# Fitting a minibinder to a surface of mixed charge and hydrocarbon

A site that mixes hydrophobic and charged side chains makes two demands at once: a binder must cover the nonpolar surface while leaving each charge with water or a suitable partner. Our example is a helical face of a type II toxin-antitoxin system RelE/ParE family toxin from Parabacteroides. All structures and binding effects described here are computed, and none is measured.

Target sequence: MDGQLSRKKVIGSPIYEESLERIFVEGIERFGIFQARKYLEHILNTVEKLENDYPYYPECRHLATKSRMYRNIILDSHLIIYRITEERIEVLDIVHSASSMRKIKQARNIHIE

Starting binder: MSSKKAQFLRIVREYLKTNPPPGVSKEEFKEQKEAVDEILKKLKDESDVDKVVFELLAYLAEKGFVRLAIDLLKAYQKL

The binder's helix 3 sets Asp50 and Leu57 beside target Arg37, and Phe54 against target Ile33 and Phe34. Its helix 4 lays Val66, Arg67, Ile70, Leu73, Lys74 and Gln77 across a surface that includes target Glu21, Phe24, Glu41 and Leu44. Each mutant is made from, and compared with, the incumbent, meaning the best design so far.

## The central patch and its flanks

With Ile70Leu installed, the binder is predicted to be far inferior. Leucine keeps isoleucine's contacts with target Leu20, Glu21 and Phe24 and adds Leu40. Around it, binder Leu73 replaces Leu57 against target Arg37, and binder Val66 leaves target Glu21. Since the two side chains are isomers, the cost probably comes from shape. The starting design remains the incumbent.

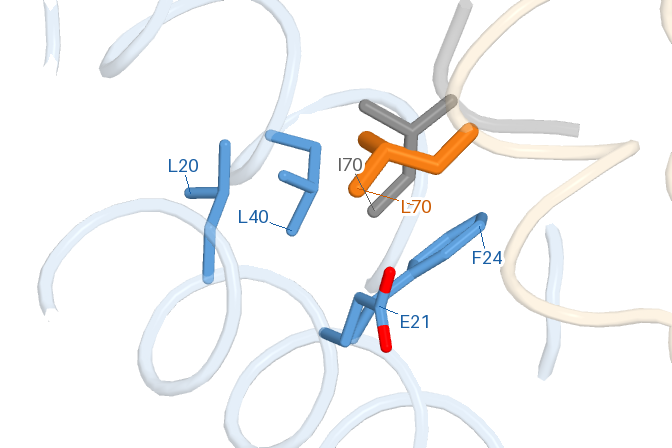
Ile70Leu, with the old side chain in gray, the new one in orange, and target Leu20, Glu21, Phe24 and Leu40 in blue. Only one of the repeated predictions is pictured each time, with dashes for its possible hydrogen bonds; a bond that most other predictions lack is treated as absent in the text.

Against the incumbent, Asp50Glu + Ala61Val wins on predicted binding. At binder position 50, a backbone hydrogen bond with target Arg37 gives way to a salt bridge from the longer glutamate. Binder Ala61 only grazes target Ile28, whereas valine rests against both Ile28 and Phe24. Binder Leu73 also gains target Arg37, though binder Asp71 comes near the like charge of target Glu17. Either edit could explain the gain, and both carry forward.

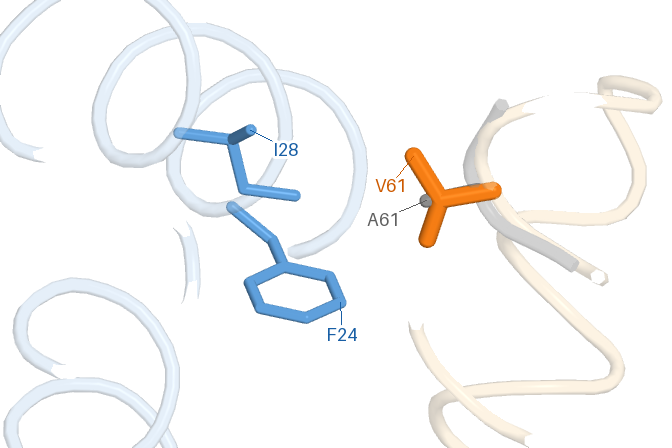
Ala61Val beside target Phe24 and Ile28.

Given Gln77Met, the binder is expected to bind better. In the incumbent, Gln77 lies against target Glu41 and Leu44 and hydrogen-bonds to the Glu41 backbone. Methionine keeps the packing without that bond, and binder Lys74 loses its salt bridge to target Glu17. A flexible nonpolar chain apparently suits this spot enough to outweigh both losses. Met77 is kept.

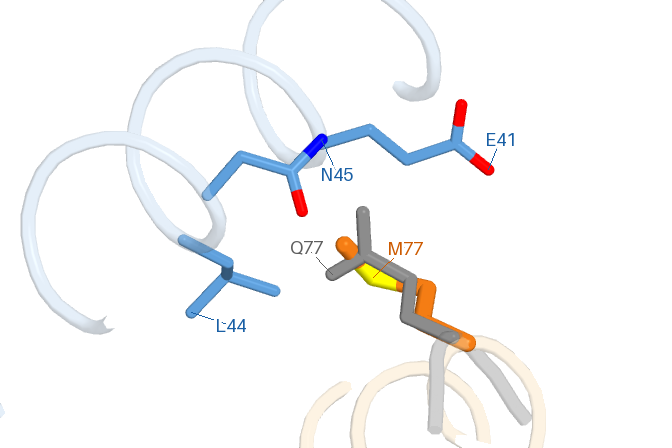
Gln77Met with target Glu41, Leu44 and Asn45.

Ile70Leu in this new background gives a much poorer predicted binder than the incumbent. Leucine again reaches target Leu40, this time giving up Leu20, and the restored salt bridge between binder Lys74 and target Glu17 does not compensate. The repeated loss suggests that it matters where this side chain branches. Ile70 stays.

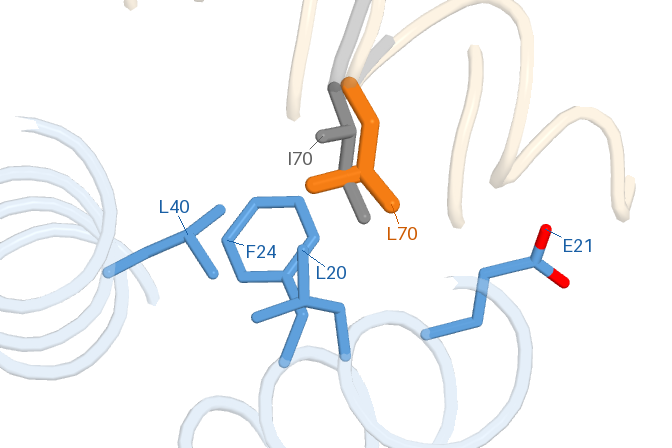
Ile70Leu among target Leu20, Glu21, Phe24 and Leu40.

## Helix 3 and the target's Ile33 to Arg37 stretch

The Ala58Ser edit is roughly neutral for computed affinity. Alanine and serine both merely brush target Ile33, and the added hydroxyl finds no evident partner on the target. The incumbent stands.

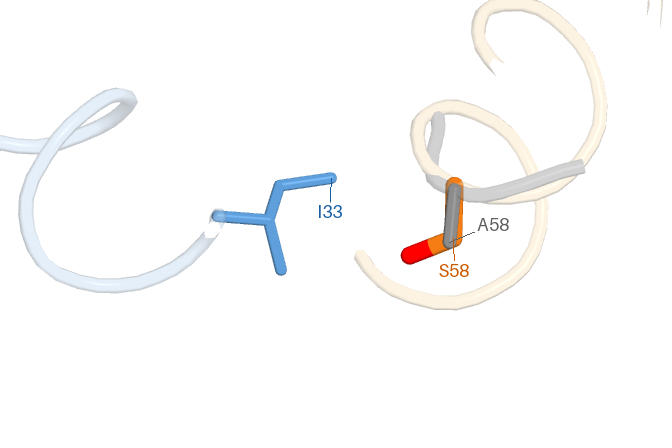
Ala58Ser next to target Ile33.

As modelled, Glu50Gln is a large loss for binding. Glutamine has nearly the shape of glutamate but no charge. The salt bridge to target Arg37 disappears, and the binder settles into a different pose, with Gln50 hydrogen-bonded to target Asn45. The negative charge therefore seems to help position the whole binder, and Glu50 is retained.

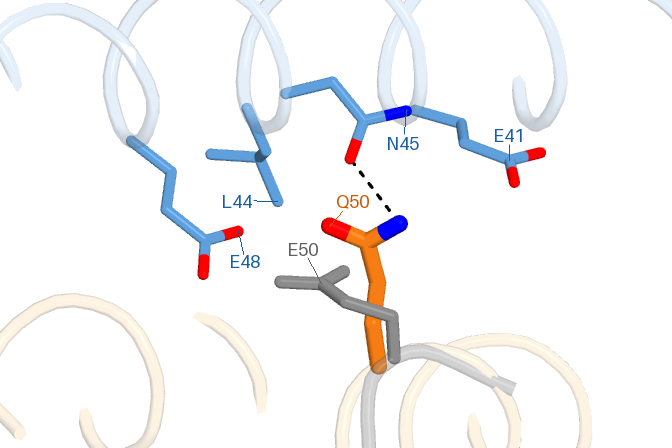
Glu50Gln, with the old binder laid onto the new pose, near target Glu41, Leu44, Asn45 and Glu48.

With Phe54Tyr + Lys78Asp installed, the prediction is an essentially equivalent binder. Tyrosine keeps phenylalanine's contact with target Ile33 but loses Phe34. Binder Lys78 hardly reaches target Glu48, and aspartate puts a like charge near it. Both changes look unfavorable, so the contacts do not readily explain the tie. Neither edit is kept.

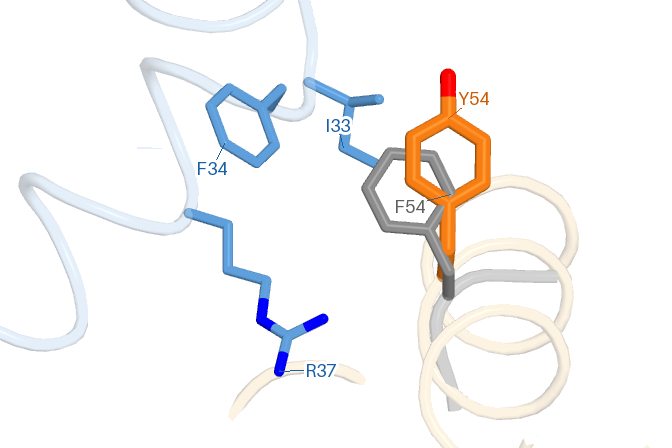
Phe54Tyr with target Ile33, Phe34 and Arg37.

## The nonpolar surfaces around target Phe24 and Leu44

Against the incumbent, Val61Ile + Val66Lys loses heavily on predicted binding. The partners are unchanged: target Phe24 and Ile28 for binder position 61, and target Glu21 and Val25 for position 66. Isoleucine may crowd its site, or lysine may pay to shed water beside Val25, but the contacts cannot settle the cause. Both valines stay.

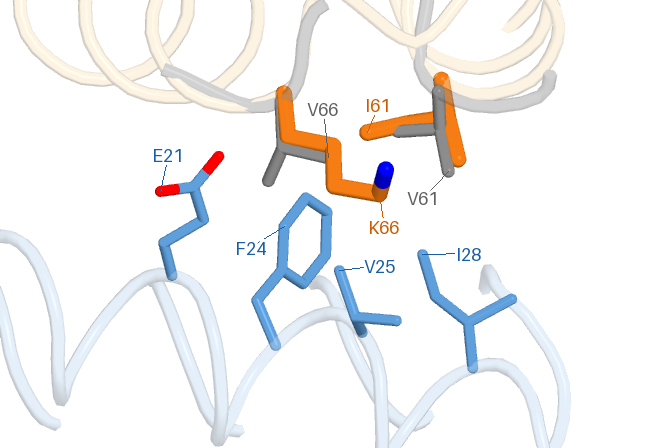
Val61Ile + Val66Lys facing target Glu21, Phe24, Val25 and Ile28.

If the binder receives Ile70Ala + Met77Phe, it is expected to bind far worse. The mutant cannot be placed reliably on the target, so its contacts are unknown. Alanine would remove much of the hydrocarbon that meets target Leu20, Glu21 and Phe24, while a rigid ring might fit against Glu41 and Leu44 less easily than methionine. Either could be responsible, and the pair is dropped.

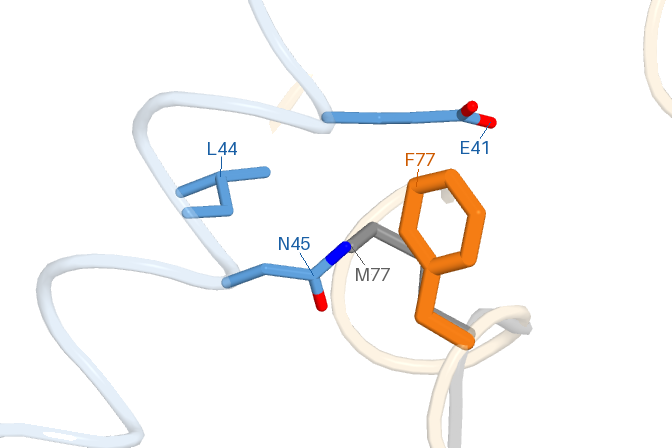
Met77Phe, with the mutant laid onto the earlier design's pose, beside target Glu41, Leu44 and Asn45.

Val61Ala + Ile70Lys makes a far poorer predicted binder than the incumbent. Again no trustworthy bound arrangement emerges. Alanine presumably surrenders valine's packing with target Phe24 and Ile28, and lysine would bring a charge toward target Leu20 and Phe24, albeit with Glu21 nearby. The two effects cannot be separated, and the incumbent holds.

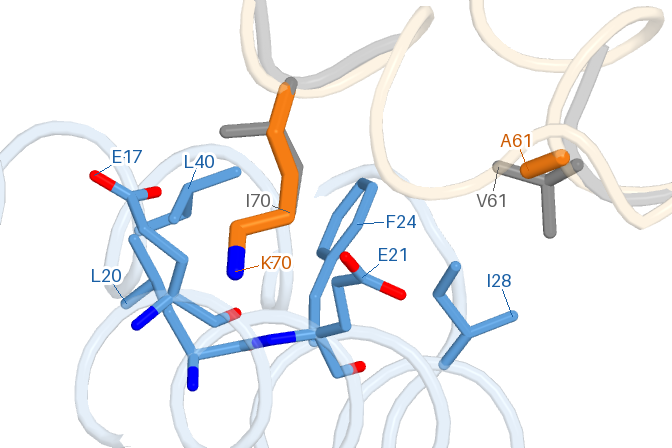
Val61Ala + Ile70Lys, laid onto the earlier design's pose, with target Glu17, Leu20, Glu21, Phe24, Ile28 and Leu40.

## The rim of the interface

The Val53Ala edit leaves predicted affinity about where it is. Valine only skims target Arg37, and alanine has no consistent target contact. Binder Phe54 and Leu57 now lean on Arg37, and Leu57 also meets target Phe24, but this rearrangement brings no clear benefit. Val53 remains.

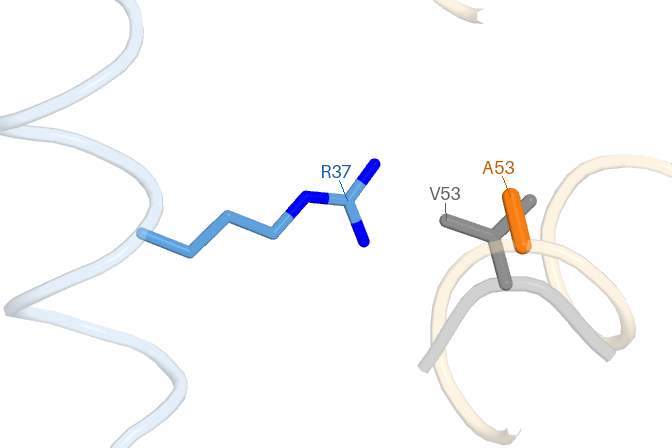
Val53Ala near target Arg37.

By the computed result, Arg67Lys is a non-event for binding. Arginine lies along target Glu21 and forms a salt bridge with it, whereas lysine pairs with target Glu17. One ion pair seems to substitute for another along this acidic edge, and Arg67 stays.

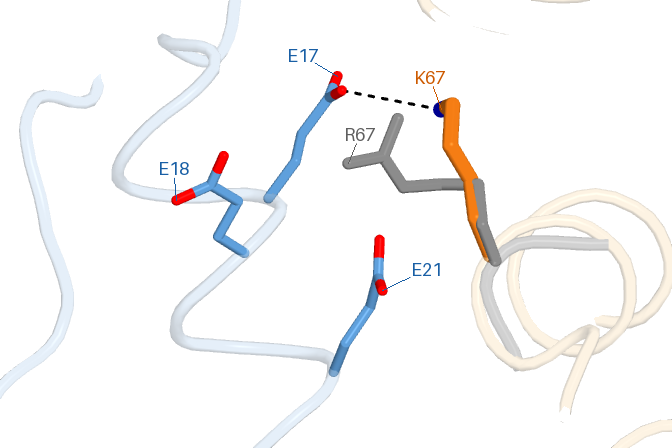
Arg67Lys with target Glu17, Glu18 and Glu21.

With Lys74Trp installed, the binder is predicted to be about equivalent. Lysine rests against target Leu44, and tryptophan keeps that contact while extending to Glu48. Covering an acidic side chain with a large ring may simply offer little reward. The edit is not adopted.

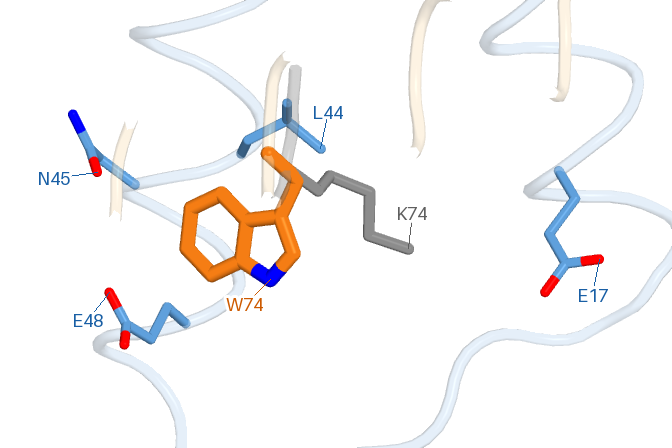
Lys74Trp alongside target Glu17, Leu44, Asn45 and Glu48.

## From target Arg37 across to Glu21

Against the incumbent, Phe54Asp comes out ahead on predicted binding. Phenylalanine contacts target Ile33 and Phe34. Aspartate gives up Phe34, keeps Ile33, and sits against target Arg37 in a salt bridge. Binder Leu57 also gains target Phe24, and binder Ala58 closes onto target Ile33. Extra charge pairing and a snugger helix 3 plausibly outweigh the lost ring. Asp54 joins the incumbent.

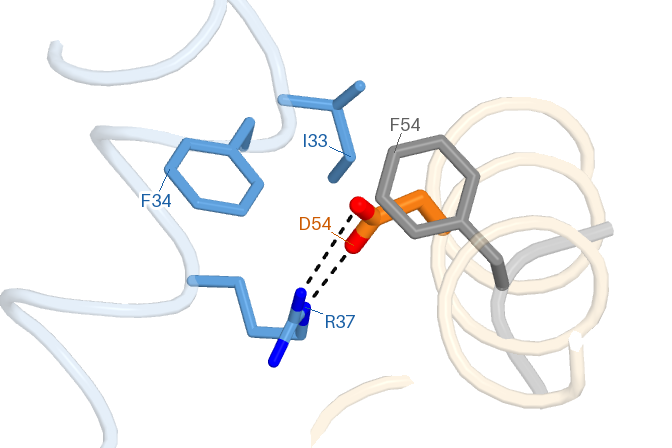
Phe54Asp beside target Ile33, Phe34 and Arg37.

Given Ile70Val, the binder is expected to bind much as before. The shorter valine makes only glancing contact with target Leu20, Glu21, Phe24 and Leu40. Like isoleucine, and unlike leucine, it branches at the beta carbon, which suggests that shape near the backbone matters more here than reach. With no gain from the edit, Ile70 stays.

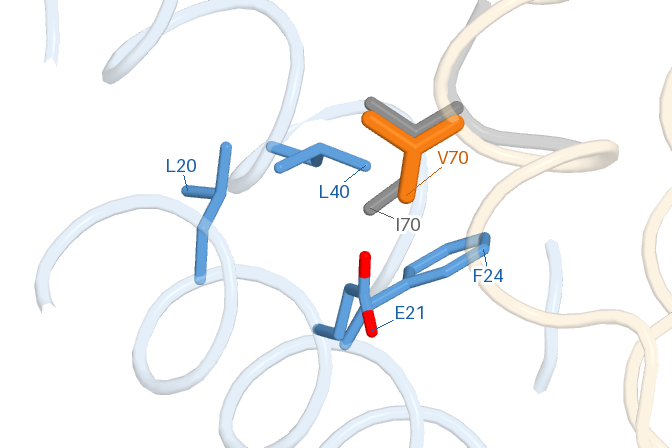
Ile70Val among target Leu20, Glu21, Phe24 and Leu40.

Leu57Tyr + Arg67Tyr yields a much poorer predicted binder than the incumbent. Binder position 57 trades target Phe24 for Arg37. Binder Arg67, by now only loosely near target Glu17 and Glu21, becomes a ring lying against Glu21. Binder Leu73 and Met77 gain target Leu44 and Asn45, respectively, so new contacts alone are a poor guide. Lost Phe24 packing, disturbance around Arg37 or the missing positive charge could each contribute. Neither edit carries forward.

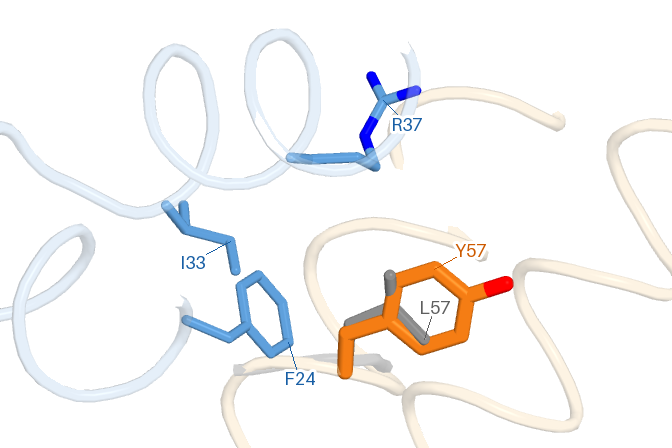
Leu57Tyr with target Phe24, Ile33 and Arg37.

## The whole interface

The best design overall carries Asp50Glu + Phe54Asp + Ala61Val + Gln77Met. It is predicted to bind far better than the starting design, and its interface is modelled with confidence.

Final binder: MSSKKAQFLRIVREYLKTNPPPGVSKEEFKEQKEAVDEILKKLKDESDVEKVVDELLAYLVEKGFVRLAIDLLKAYMKL

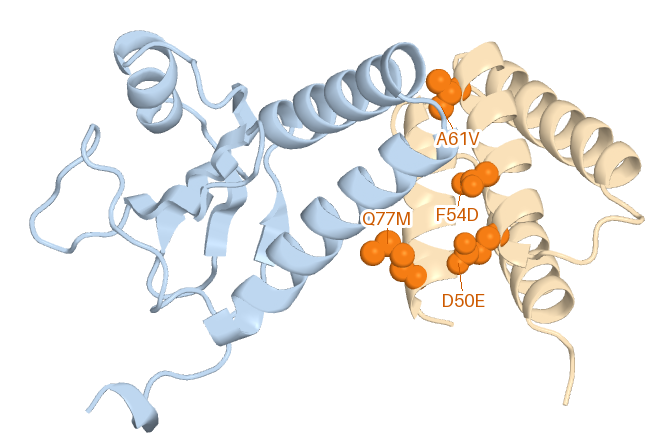
The final complex, with the target in pale blue, the binder in pale orange, and side chains that differ from the start as orange spheres.

For this target, the predictions favor acidic side chains at binder positions 50 and 54, both paired with target Arg37, next to a band of aliphatic packing. In that band, binder Leu57 and Val61 meet target Phe24, binder Val66 covers target Glu21 and Val25, and binder Leu73 spans target Arg37, Leu40 and Glu41. Binder position 70 does best with a beta-branched isoleucine or valine, and position 77 prefers methionine to glutamine against target Glu41 and Leu44. The single edits tried at binder positions 53, 58, 67 and 74 make little difference.

The predictions argue most directly against leucine at binder position 70 and against removing the charge at 50. More tentatively, because these edits appear only in pairs, they discourage alanine or lysine at 70, resizing Val61, lysine at 66, and aromatic rings at 57, 67 or 77.